User: The target is a KfrA N-terminal DNA-binding domain-containing protein from Sphingomonas, possibly just one domain of it: MTDGTTSPQVSPQPTTSPPPSNHRPSTIERAYQLARSGSCGSVDDVRRSLVAEGHDSVLAHLSGPTIRRALAALCKSAVETR

The starting antibody Fv is: VH: QVQLVQSGAEVKKPGSSVKVSCKASGGSLRFQFVSWVRQAPGQGLEWMGWIFFFLGTANYAQKFQGRVIITADESSNTAYMELNSLKSEDTAVYYCAKPGVDDYSSDSDIDLLILAIWGQGTMVTVSS VL: DIVLTQTPLSLPVSLGDQASISCRSSQSLLDSDGDNYLHWYLQKPGQSPKLLIYKASNRFSGVPDRFSGSGSGTDFTLKISRVEAEDLGVYFCSQNLEPLHTTFGAGTKLELK

Computed backbone of the complex, before any changes:
Amino acid sequence: MTDGTTSPQVSPQPTTSPPPSNHRPSTIERAYQLARSGSCGSVDDVRRSLVAEGHDSVLAHLSGPTIRRALAALCKSAVETR
Amino acid sequence: QVQLVQSGAEVKKPGSSVKVSCKASGGSLRFQFVSWVRQAPGQGLEWMGWIFFFLGTANYAQKFQGRVIITADESSNTAYMELNSLKSEDTAVYYCAKPGVDDYSSDSDIDLLILAIWGQGTMVTVSS
Amino acid sequence: DIVLTQTPLSLPVSLGDQASISCRSSQSLLDSDGDNYLHWYLQKPGQSPKLLIYKASNRFSGVPDRFSGSGSGTDFTLKISRVEAEDLGVYFCSQNLEPLHTTFGAGTKLELK
Repeated sequence: MTDGTTSPQVSPQPTTSPPPSNHRPSTIERAYQLARSGSCGSVDDVRRSLVAEGHDSVLAHLSGPTIRRALAALCKSAVETR
Repeated sequence: QVQLVQSGAEVKKPGSSVKVSCKASGGSLRFQFVSWVRQAPGQGLEWMGWIFFFLGTANYAQKFQGRVIITADESSNTAYMELNSLKSEDTAVYYCAKPGVDDYSSDSDIDLLILAIWGQGTMVTVSS
Repeated sequence: DIVLTQTPLSLPVSLGDQASISCRSSQSLLDSDGDNYLHWYLQKPGQSPKLLIYKASNRFSGVPDRFSGSGSGTDFTLKISRVEAEDLGVYFCSQNLEPLHTTFGAGTKLELK
């Protein structure tokens, strides 16, 4: 039986696994996670990864000098400790 | 207004360790950098390192690498600095300090490592 | 590391004098955002350091206007137009151009003659 009328209304979720973690990171939380990961060498790498992951309004979230300097510090720290 | 309150003075023997706490009230440290700075009697200020609470990421001044451990407990809103293998030259007042910006919004002039808010200091004395 | 050199290390004054303290950096502290990441702190006897001036010239909240900061690049100056008793203590410059590493100058002790 095909569910031709309700496909967009049902969130794709795993039904046979344990409940997922109760927290999905915001764009800002995810930016910090990416910066720490060591896979991003710069704030622009973080921005590109966020866009690739489907986050909206990434440029606006990362526009301030304070957030950009925080992310840069984390990126540099993660690269130096790889 | 965020305030930083540190644990009390400690007297330690050479070769031991000390762990100083720094608890914030009036605001969350979740997305904050907290720095540790020390000052030996009659001497200047010496930056030791920072921690970013959200992911527990710490960075240390090279002089202290291998002897200092800076940690964070987000649930208690508290940073910790542990200094190992204490020597008499580690006798100092130890400060925690943080930026004045609480959420790093784009409208703040104060940078994340400009140390606008300081704890009261913790005297650590290392003597035989 | 970026080295900050303060002069003088001791500055004897009388109350009401003008005072001037220099901080020189081994590297330019001017960032591409147009700001100089040089800051000034005062530590009064028995107290924690307190922020006075951030980004070379901006007075922090509650700081009297007799304090002013100036300079760019590698040379910076803190001026006090008329020294008051509450201004006595040790003045430190600090930089955080490289957010991974903060450094401090050695300090300038402002004290009565």

Where does the antibody sit?

Reply: On a helical surface of the target. The heavy chain covers the stretch from Glu29 to Arg36, and both chains meet the stretch from Thr66 to Ser77. Numbering is sequential along each chain, not by an antibody scheme. All the structures and binding effects discussed here are predicted, and none is measured.

User: What does heavy-chain Ile110→Leu do? The isoleucine, in CDR-H3, only grazes target Thr66.

Reply: The mutant is level with the starting design by the score, so the start remains the current lead. Leu110 makes a backbone hydrogen bond with Thr66, but trading these similar side chains at the fringe seems to matter little.

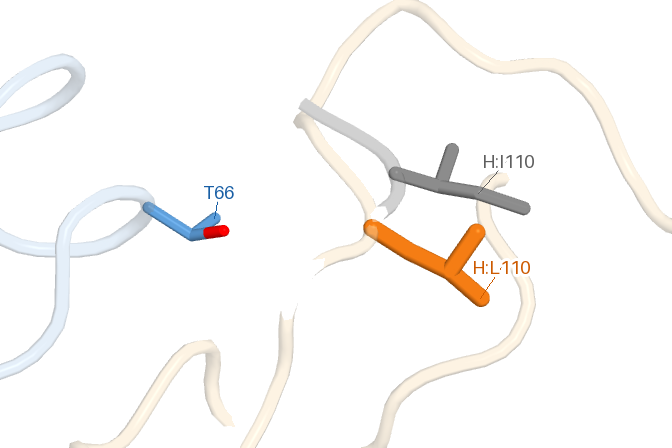
Heavy-chain Ile110→Leu beside target Thr66, with the old side chain gray, the new one orange and the target blue. Each close-up shows one of several predicted models, with close polar atoms joined by dashes; some don't hold up in repeat predictions, and the text doesn't count them.

User: And light-chain Tyr37→Gln + Leu100→Ile? The CDR-L1 tyrosine rests on target Arg69, and the CDR-L3 leucine on Ala73, Lys76 and Ser77.

Reply: In silico the pair makes no real difference, and neither mutation is kept. Both new side chains retain those partners, while heavy-chain Asn59 gains a hydrogen bond to target Ser77. The mutations could each be neutral, or they could cancel.

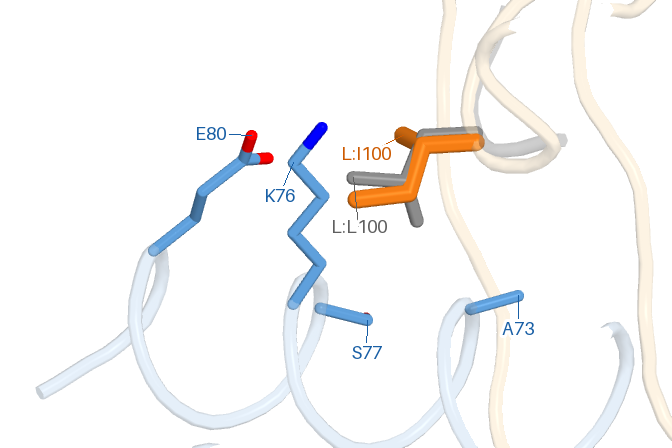
Light-chain Leu100→Ile with target Ala73, Lys76, Ser77 and Glu80.

User: Heavy-chain Phe54, in CDR-H2, lies against target Glu29 and Tyr32. What about Phe54→Lys?

Reply: It underperforms badly in silico and is dropped. The mutant cannot be placed reliably on the target, so its contacts are unknown. Lysine might in principle pair with Glu29, but it probably cannot replace a broad aromatic face against Tyr32.

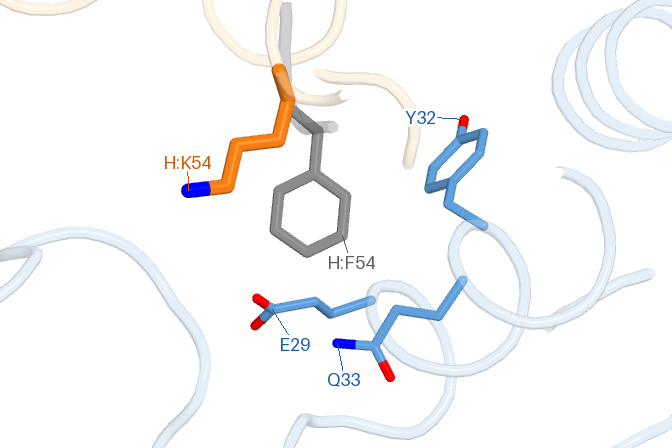
Heavy-chain Phe54→Lys with target Glu29, Tyr32 and Gln33.

User: How about heavy-chain Leu112→Ile + light-chain His101→Arg? The CDR-H3 leucine touches target Arg69, and the CDR-L3 histidine has no stable partner.

Reply: This mutant is superior by the score and becomes the current lead. Heavy-chain Ile112 sits against target Thr66 and Ala70, while light-chain Arg101 also lacks a stable partner in this model. Isoleucine's branching may suit those small residues, but this comparison cannot divide the credit.

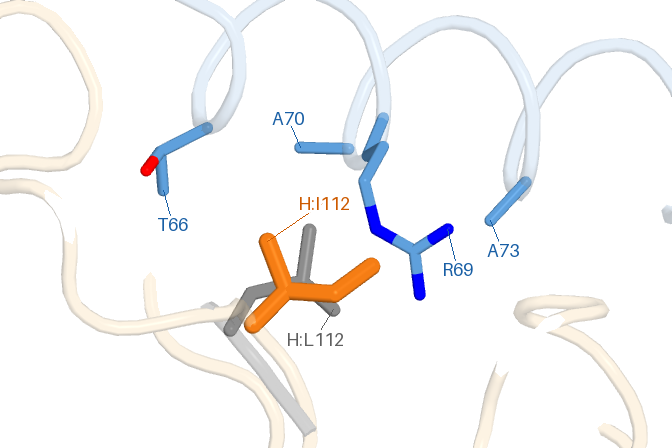
Heavy-chain Leu112→Ile with target Thr66, Arg69, Ala70 and Ala73.

User: What about light-chain Leu100→Ile alone? The leucine now touches target Ala73, Lys76, Ser77 and Glu80.

Reply: It outperforms the current lead in silico and takes its place. Ile100 keeps the first three partners, and heavy-chain Asn59 settles against target Ser77, hydrogen-bonding to it and to Glu80. A more compact side chain may leave room for that. The earlier tie could reflect either the accompanying light-chain Gln37 or the different background.

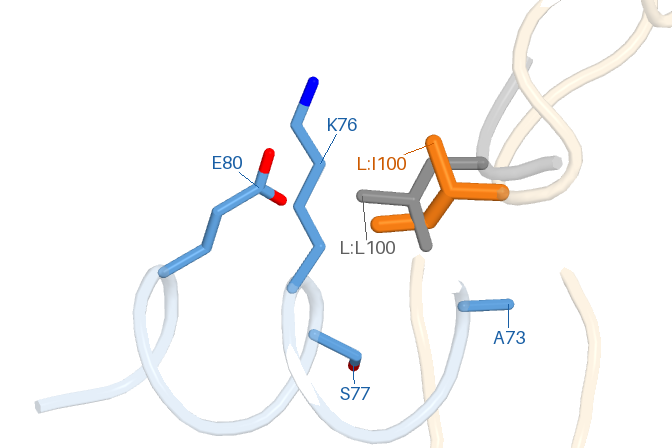
Light-chain Leu100→Ile with target Ala73, Lys76, Ser77 and Glu80.

User: Light-chain Tyr37 still leans on target Arg69. What happens with Tyr37→Arg?

Reply: The score does not separate the two, so tyrosine stays. Arg37 still lies against Arg69, bringing two positive charges together. Arginines can stack, and exposure to water may soften the repulsion.

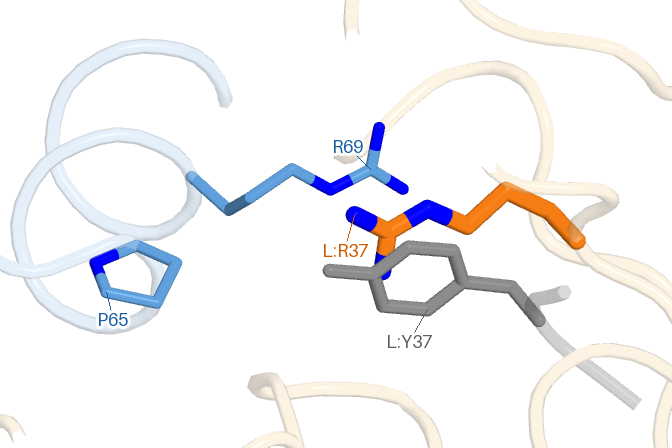
Light-chain Tyr37→Arg with target Pro65 and Arg69.

User: And light-chain Asn96→Gln? This CDR-L3 asparagine has a backbone hydrogen bond with target Arg69.

Reply: That one is inferior by the score and is set aside. Gln96 preserves the bond, though heavy-chain Asn59 loses its own to target Glu80. The extra methylene may strain the loop's fit, but the contacts give no clear explanation.

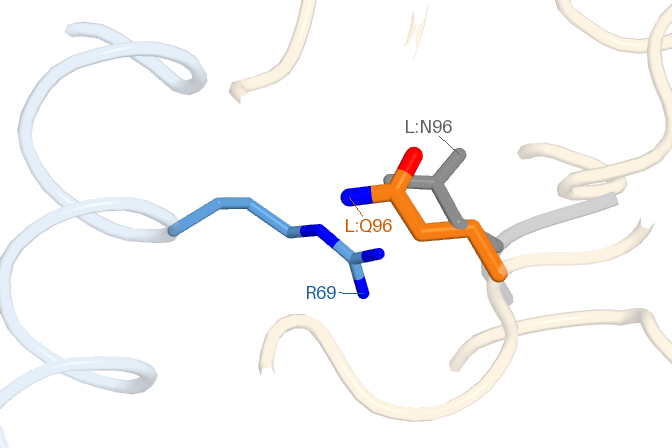
Light-chain Asn96→Gln with target Arg69.

User: What does light-chain Ile100→Arg do, where isoleucine meets target Ala73, Lys76 and Ser77?

Reply: It underperforms by a wide margin in silico, and isoleucine stays. Arg100 keeps those partners and adds a salt bridge to target Glu80, yet heavy-chain Trp50 and Asn59 both lose touch with Ser77. The long, charged side chain probably crowds a spot suited to a compact hydrophobic one.

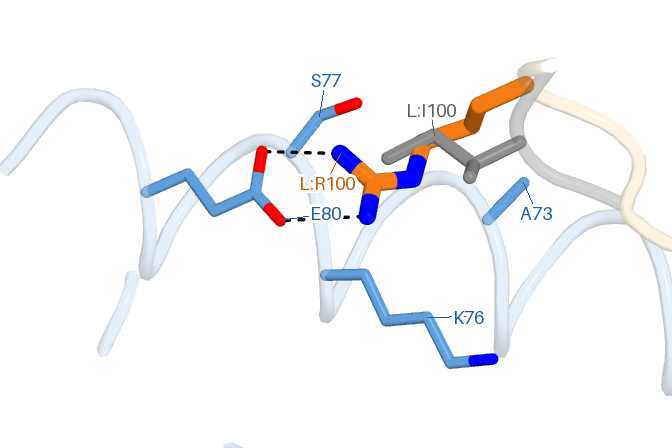
Light-chain Ile100→Arg with target Ala73, Lys76, Ser77 and Glu80.

User: Heavy-chain Phe52, in CDR-H2, contacts target Tyr32 and Leu74. How does Phe52→Leu fare?

Reply: By the score it is far inferior, so it is discarded. Leu52 reaches both residues, while heavy-chain Asn59 loses some of its contact around target Ser77 and Glu80. Touching the same partners is apparently not enough: the larger, flat ring likely fills the space between the two helical stretches better.

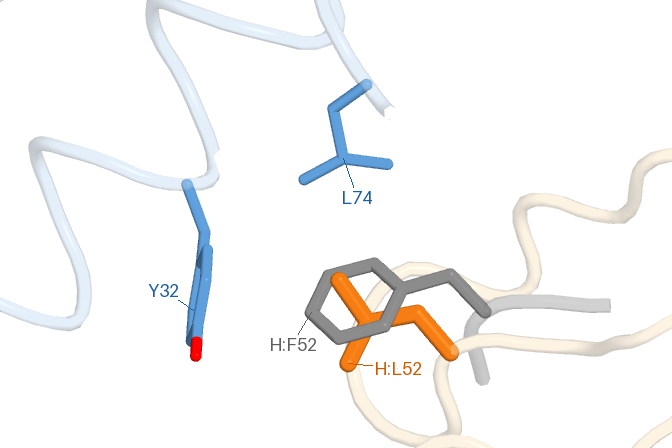
Heavy-chain Phe52→Leu with target Tyr32 and Leu74.

User: What about heavy-chain Leu55→Ile in the same loop? The leucine currently rests on target Arg36.

Reply: The mutant ties in silico, leaving the current lead unchanged. Ile55 touches target Tyr32, Gln33, Arg36 and Leu74 and has a backbone hydrogen bond with Arg36. Leucine makes most of these contacts in other models, so the two are probably interchangeable here.

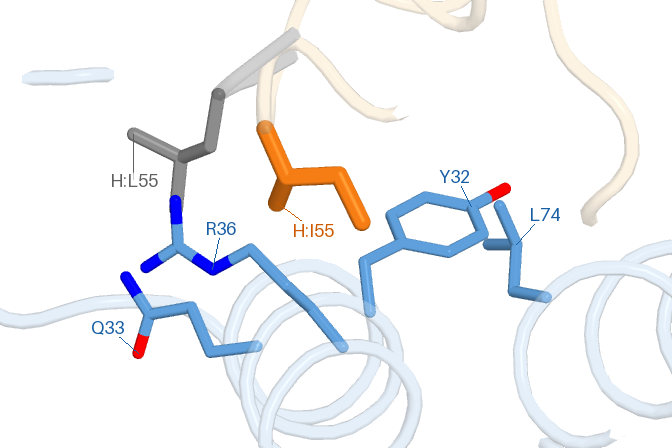
Heavy-chain Leu55→Ile with target Tyr32, Gln33, Arg36 and Leu74.

User: And heavy-chain Tyr104→Asp? This CDR-H3 tyrosine lies on target Thr66, and its backbone hydrogen-bonds to that of Ile67.

Reply: The mutant outperforms in silico and is the new current lead. Asp104 has no lasting contact with the target, and a backbone hydrogen bond with Thr66 passes from heavy-chain Ser108 to Asp109. The loop may sit more comfortably without the ring, or negative charge may suit this arginine-rich region. The contacts alone do not explain the gain.

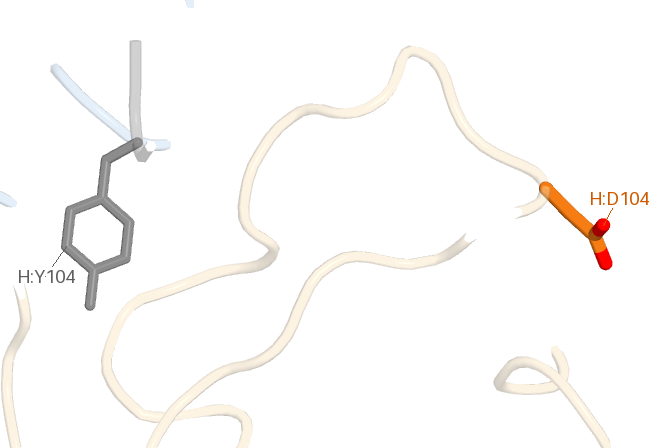
Heavy-chain Tyr104→Asp, with the old binder overlaid on the new pose and no target residue near enough to draw.

User: Light-chain Glu98, in CDR-L3, forms a salt bridge with target Lys76. What comes of Glu98→Asp?

Reply: There is no clear change by the score, and glutamate is retained. Asp98 keeps the bridge and nestles against Lys76. The flexible lysine can presumably reach an acid of either length.

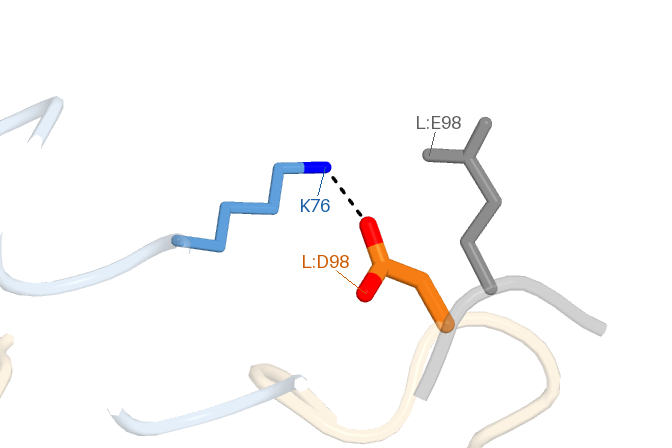
Light-chain Glu98→Asp with target Lys76.

User: How about heavy-chain Phe52→Pro + Asp111→Tyr? The phenylalanine sits on target Tyr32 and Leu74, and the CDR-H3 aspartate lies against Arg69 in a salt bridge.

Reply: This pair underperforms severely in silico and is not carried forward. The antibody adopts a different pose, with heavy-chain Pro52 on target Ile28 and Tyr111 without a consistent partner. Losing the ring fits the leucine result, but the lost salt bridge or proline's backbone constraint could also contribute.

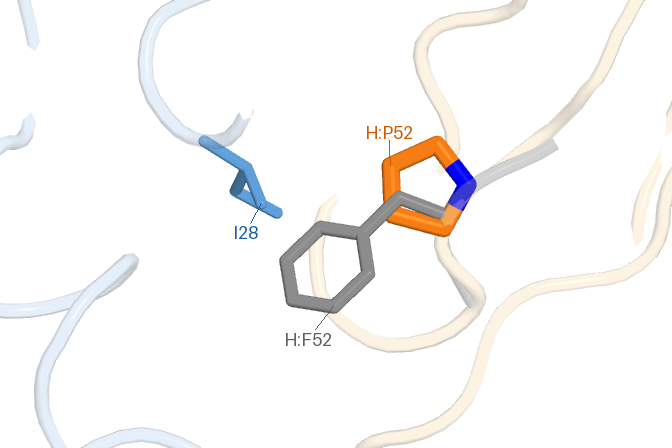
Heavy-chain Phe52→Pro with target Ile28, the old binder overlaid on the new pose.

User: What does light-chain Arg101→His do? In the current lead, the arginine forms a salt bridge with target Glu80 and lies near the like-charged Lys76.

Reply: Restoring histidine is inferior by the score, so arginine stays. His101 finds no regular partner, probably because it is shorter and mostly uncharged. This isolates a predicted benefit of Arg101 in the present background, while heavy-chain Ile112 remains untested alone.

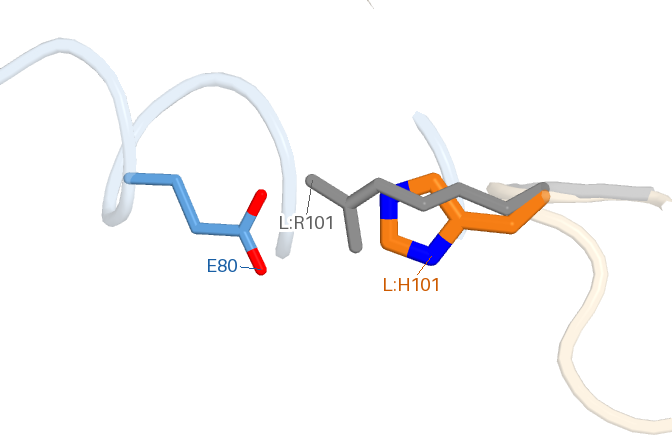
Light-chain Arg101→His with target Glu80.

User: And light-chain Asp33→Tyr? This CDR-L1 aspartate just brushes target Pro65 and Arg69.

Reply: It neither outperforms nor underperforms in silico, and is not adopted. Tyr33 rests against target Arg68, while light-chain Asp31 loses a salt bridge to Arg69. The gain and loss may offset each other, or both may be minor.

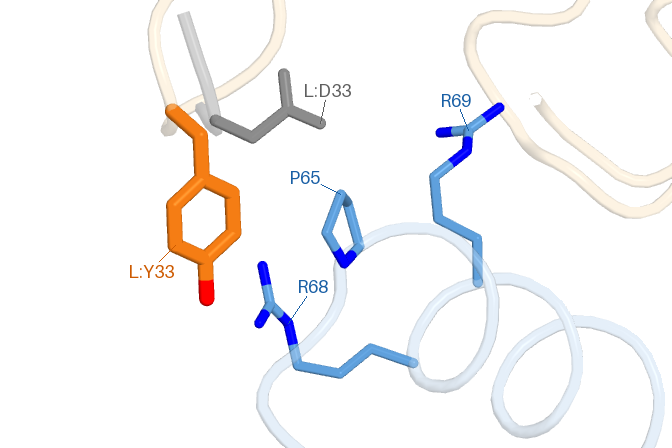
Light-chain Asp33→Tyr with target Pro65, Arg68 and Arg69.

User: What about light-chain Tyr37→Trp, where the tyrosine lies on target Arg69?

Reply: The two are comparable by the score, and the current lead stands. Trp37 also covers Arg69. Light-chain Asp31 loses its bridge to that arginine, and heavy-chain Asp109 trades its hydrogen bond with target Thr66 for simple packing. Light-chain position 37 appears to accept varied side chains that can lie along Arg69.

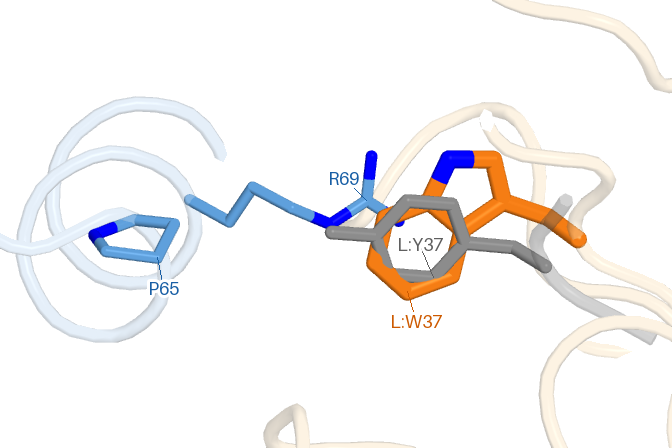
Light-chain Tyr37→Trp with target Pro65 and Arg69.

User: Which design comes out best overall?

Reply: The one carrying heavy-chain Tyr104→Asp + Leu112→Ile and light-chain Leu100→Ile + His101→Arg. It far outperforms the start in silico, with a confidently predicted interface, although whether it really binds is unknown.

Its sequence is: VH: QVQLVQSGAEVKKPGSSVKVSCKASGGSLRFQFVSWVRQAPGQGLEWMGWIFFFLGTANYAQKFQGRVIITADESSNTAYMELNSLKSEDTAVYYCAKPGVDDDSSDSDIDILILAIWGQGTMVTVSS VL: DIVLTQTPLSLPVSLGDQASISCRSSQSLLDSDGDNYLHWYLQKPGQSPKLLIYKASNRFSGVPDRFSGSGSGTDFTLKISRVEAEDLGVYFCSQNLEPIRTTFGAGTKLELK

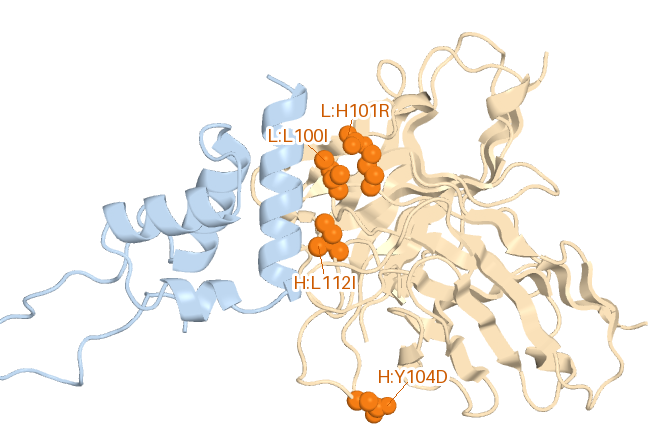
The whole final complex, with the target pale blue, the binder pale orange and the side chains that differ from the start as orange spheres.

User: What does this target want from a binder?

Reply: The predictions favor aromatic cover for target Tyr32 and Leu74. Heavy-chain Phe52 spans both, and Phe54 lies on Tyr32 and Glu29. Heavy-chain Phe31, Phe33 and Trp50 extend that cover, though their importance is untested.

Around target Ala73, Lys76 and Ser77, they favor a compact hydrophobic residue at light-chain 100, with isoleucine best of those tried and heavy-chain Asn59 reaching Ser77. Charges belong alongside it: an acid at light-chain 98 for target Lys76, and arginine at light-chain 101 for Glu80.

Target Arg69 is held by heavy-chain Asp111 and by backbone hydrogen bonds involving light-chain 96 and 97, with asparagine preferred to glutamine at 96. Nearby, aspartate is favored over tyrosine at heavy-chain 104. Heavy-chain 55 and 110 accept leucine or isoleucine, and light-chain 33 and 37 tolerate the changes tried.

The predictions argue against giving up the rings at heavy-chain 52 and 54, or putting arginine at light-chain 100, where a new salt bridge does not appear to make up for disturbed packing.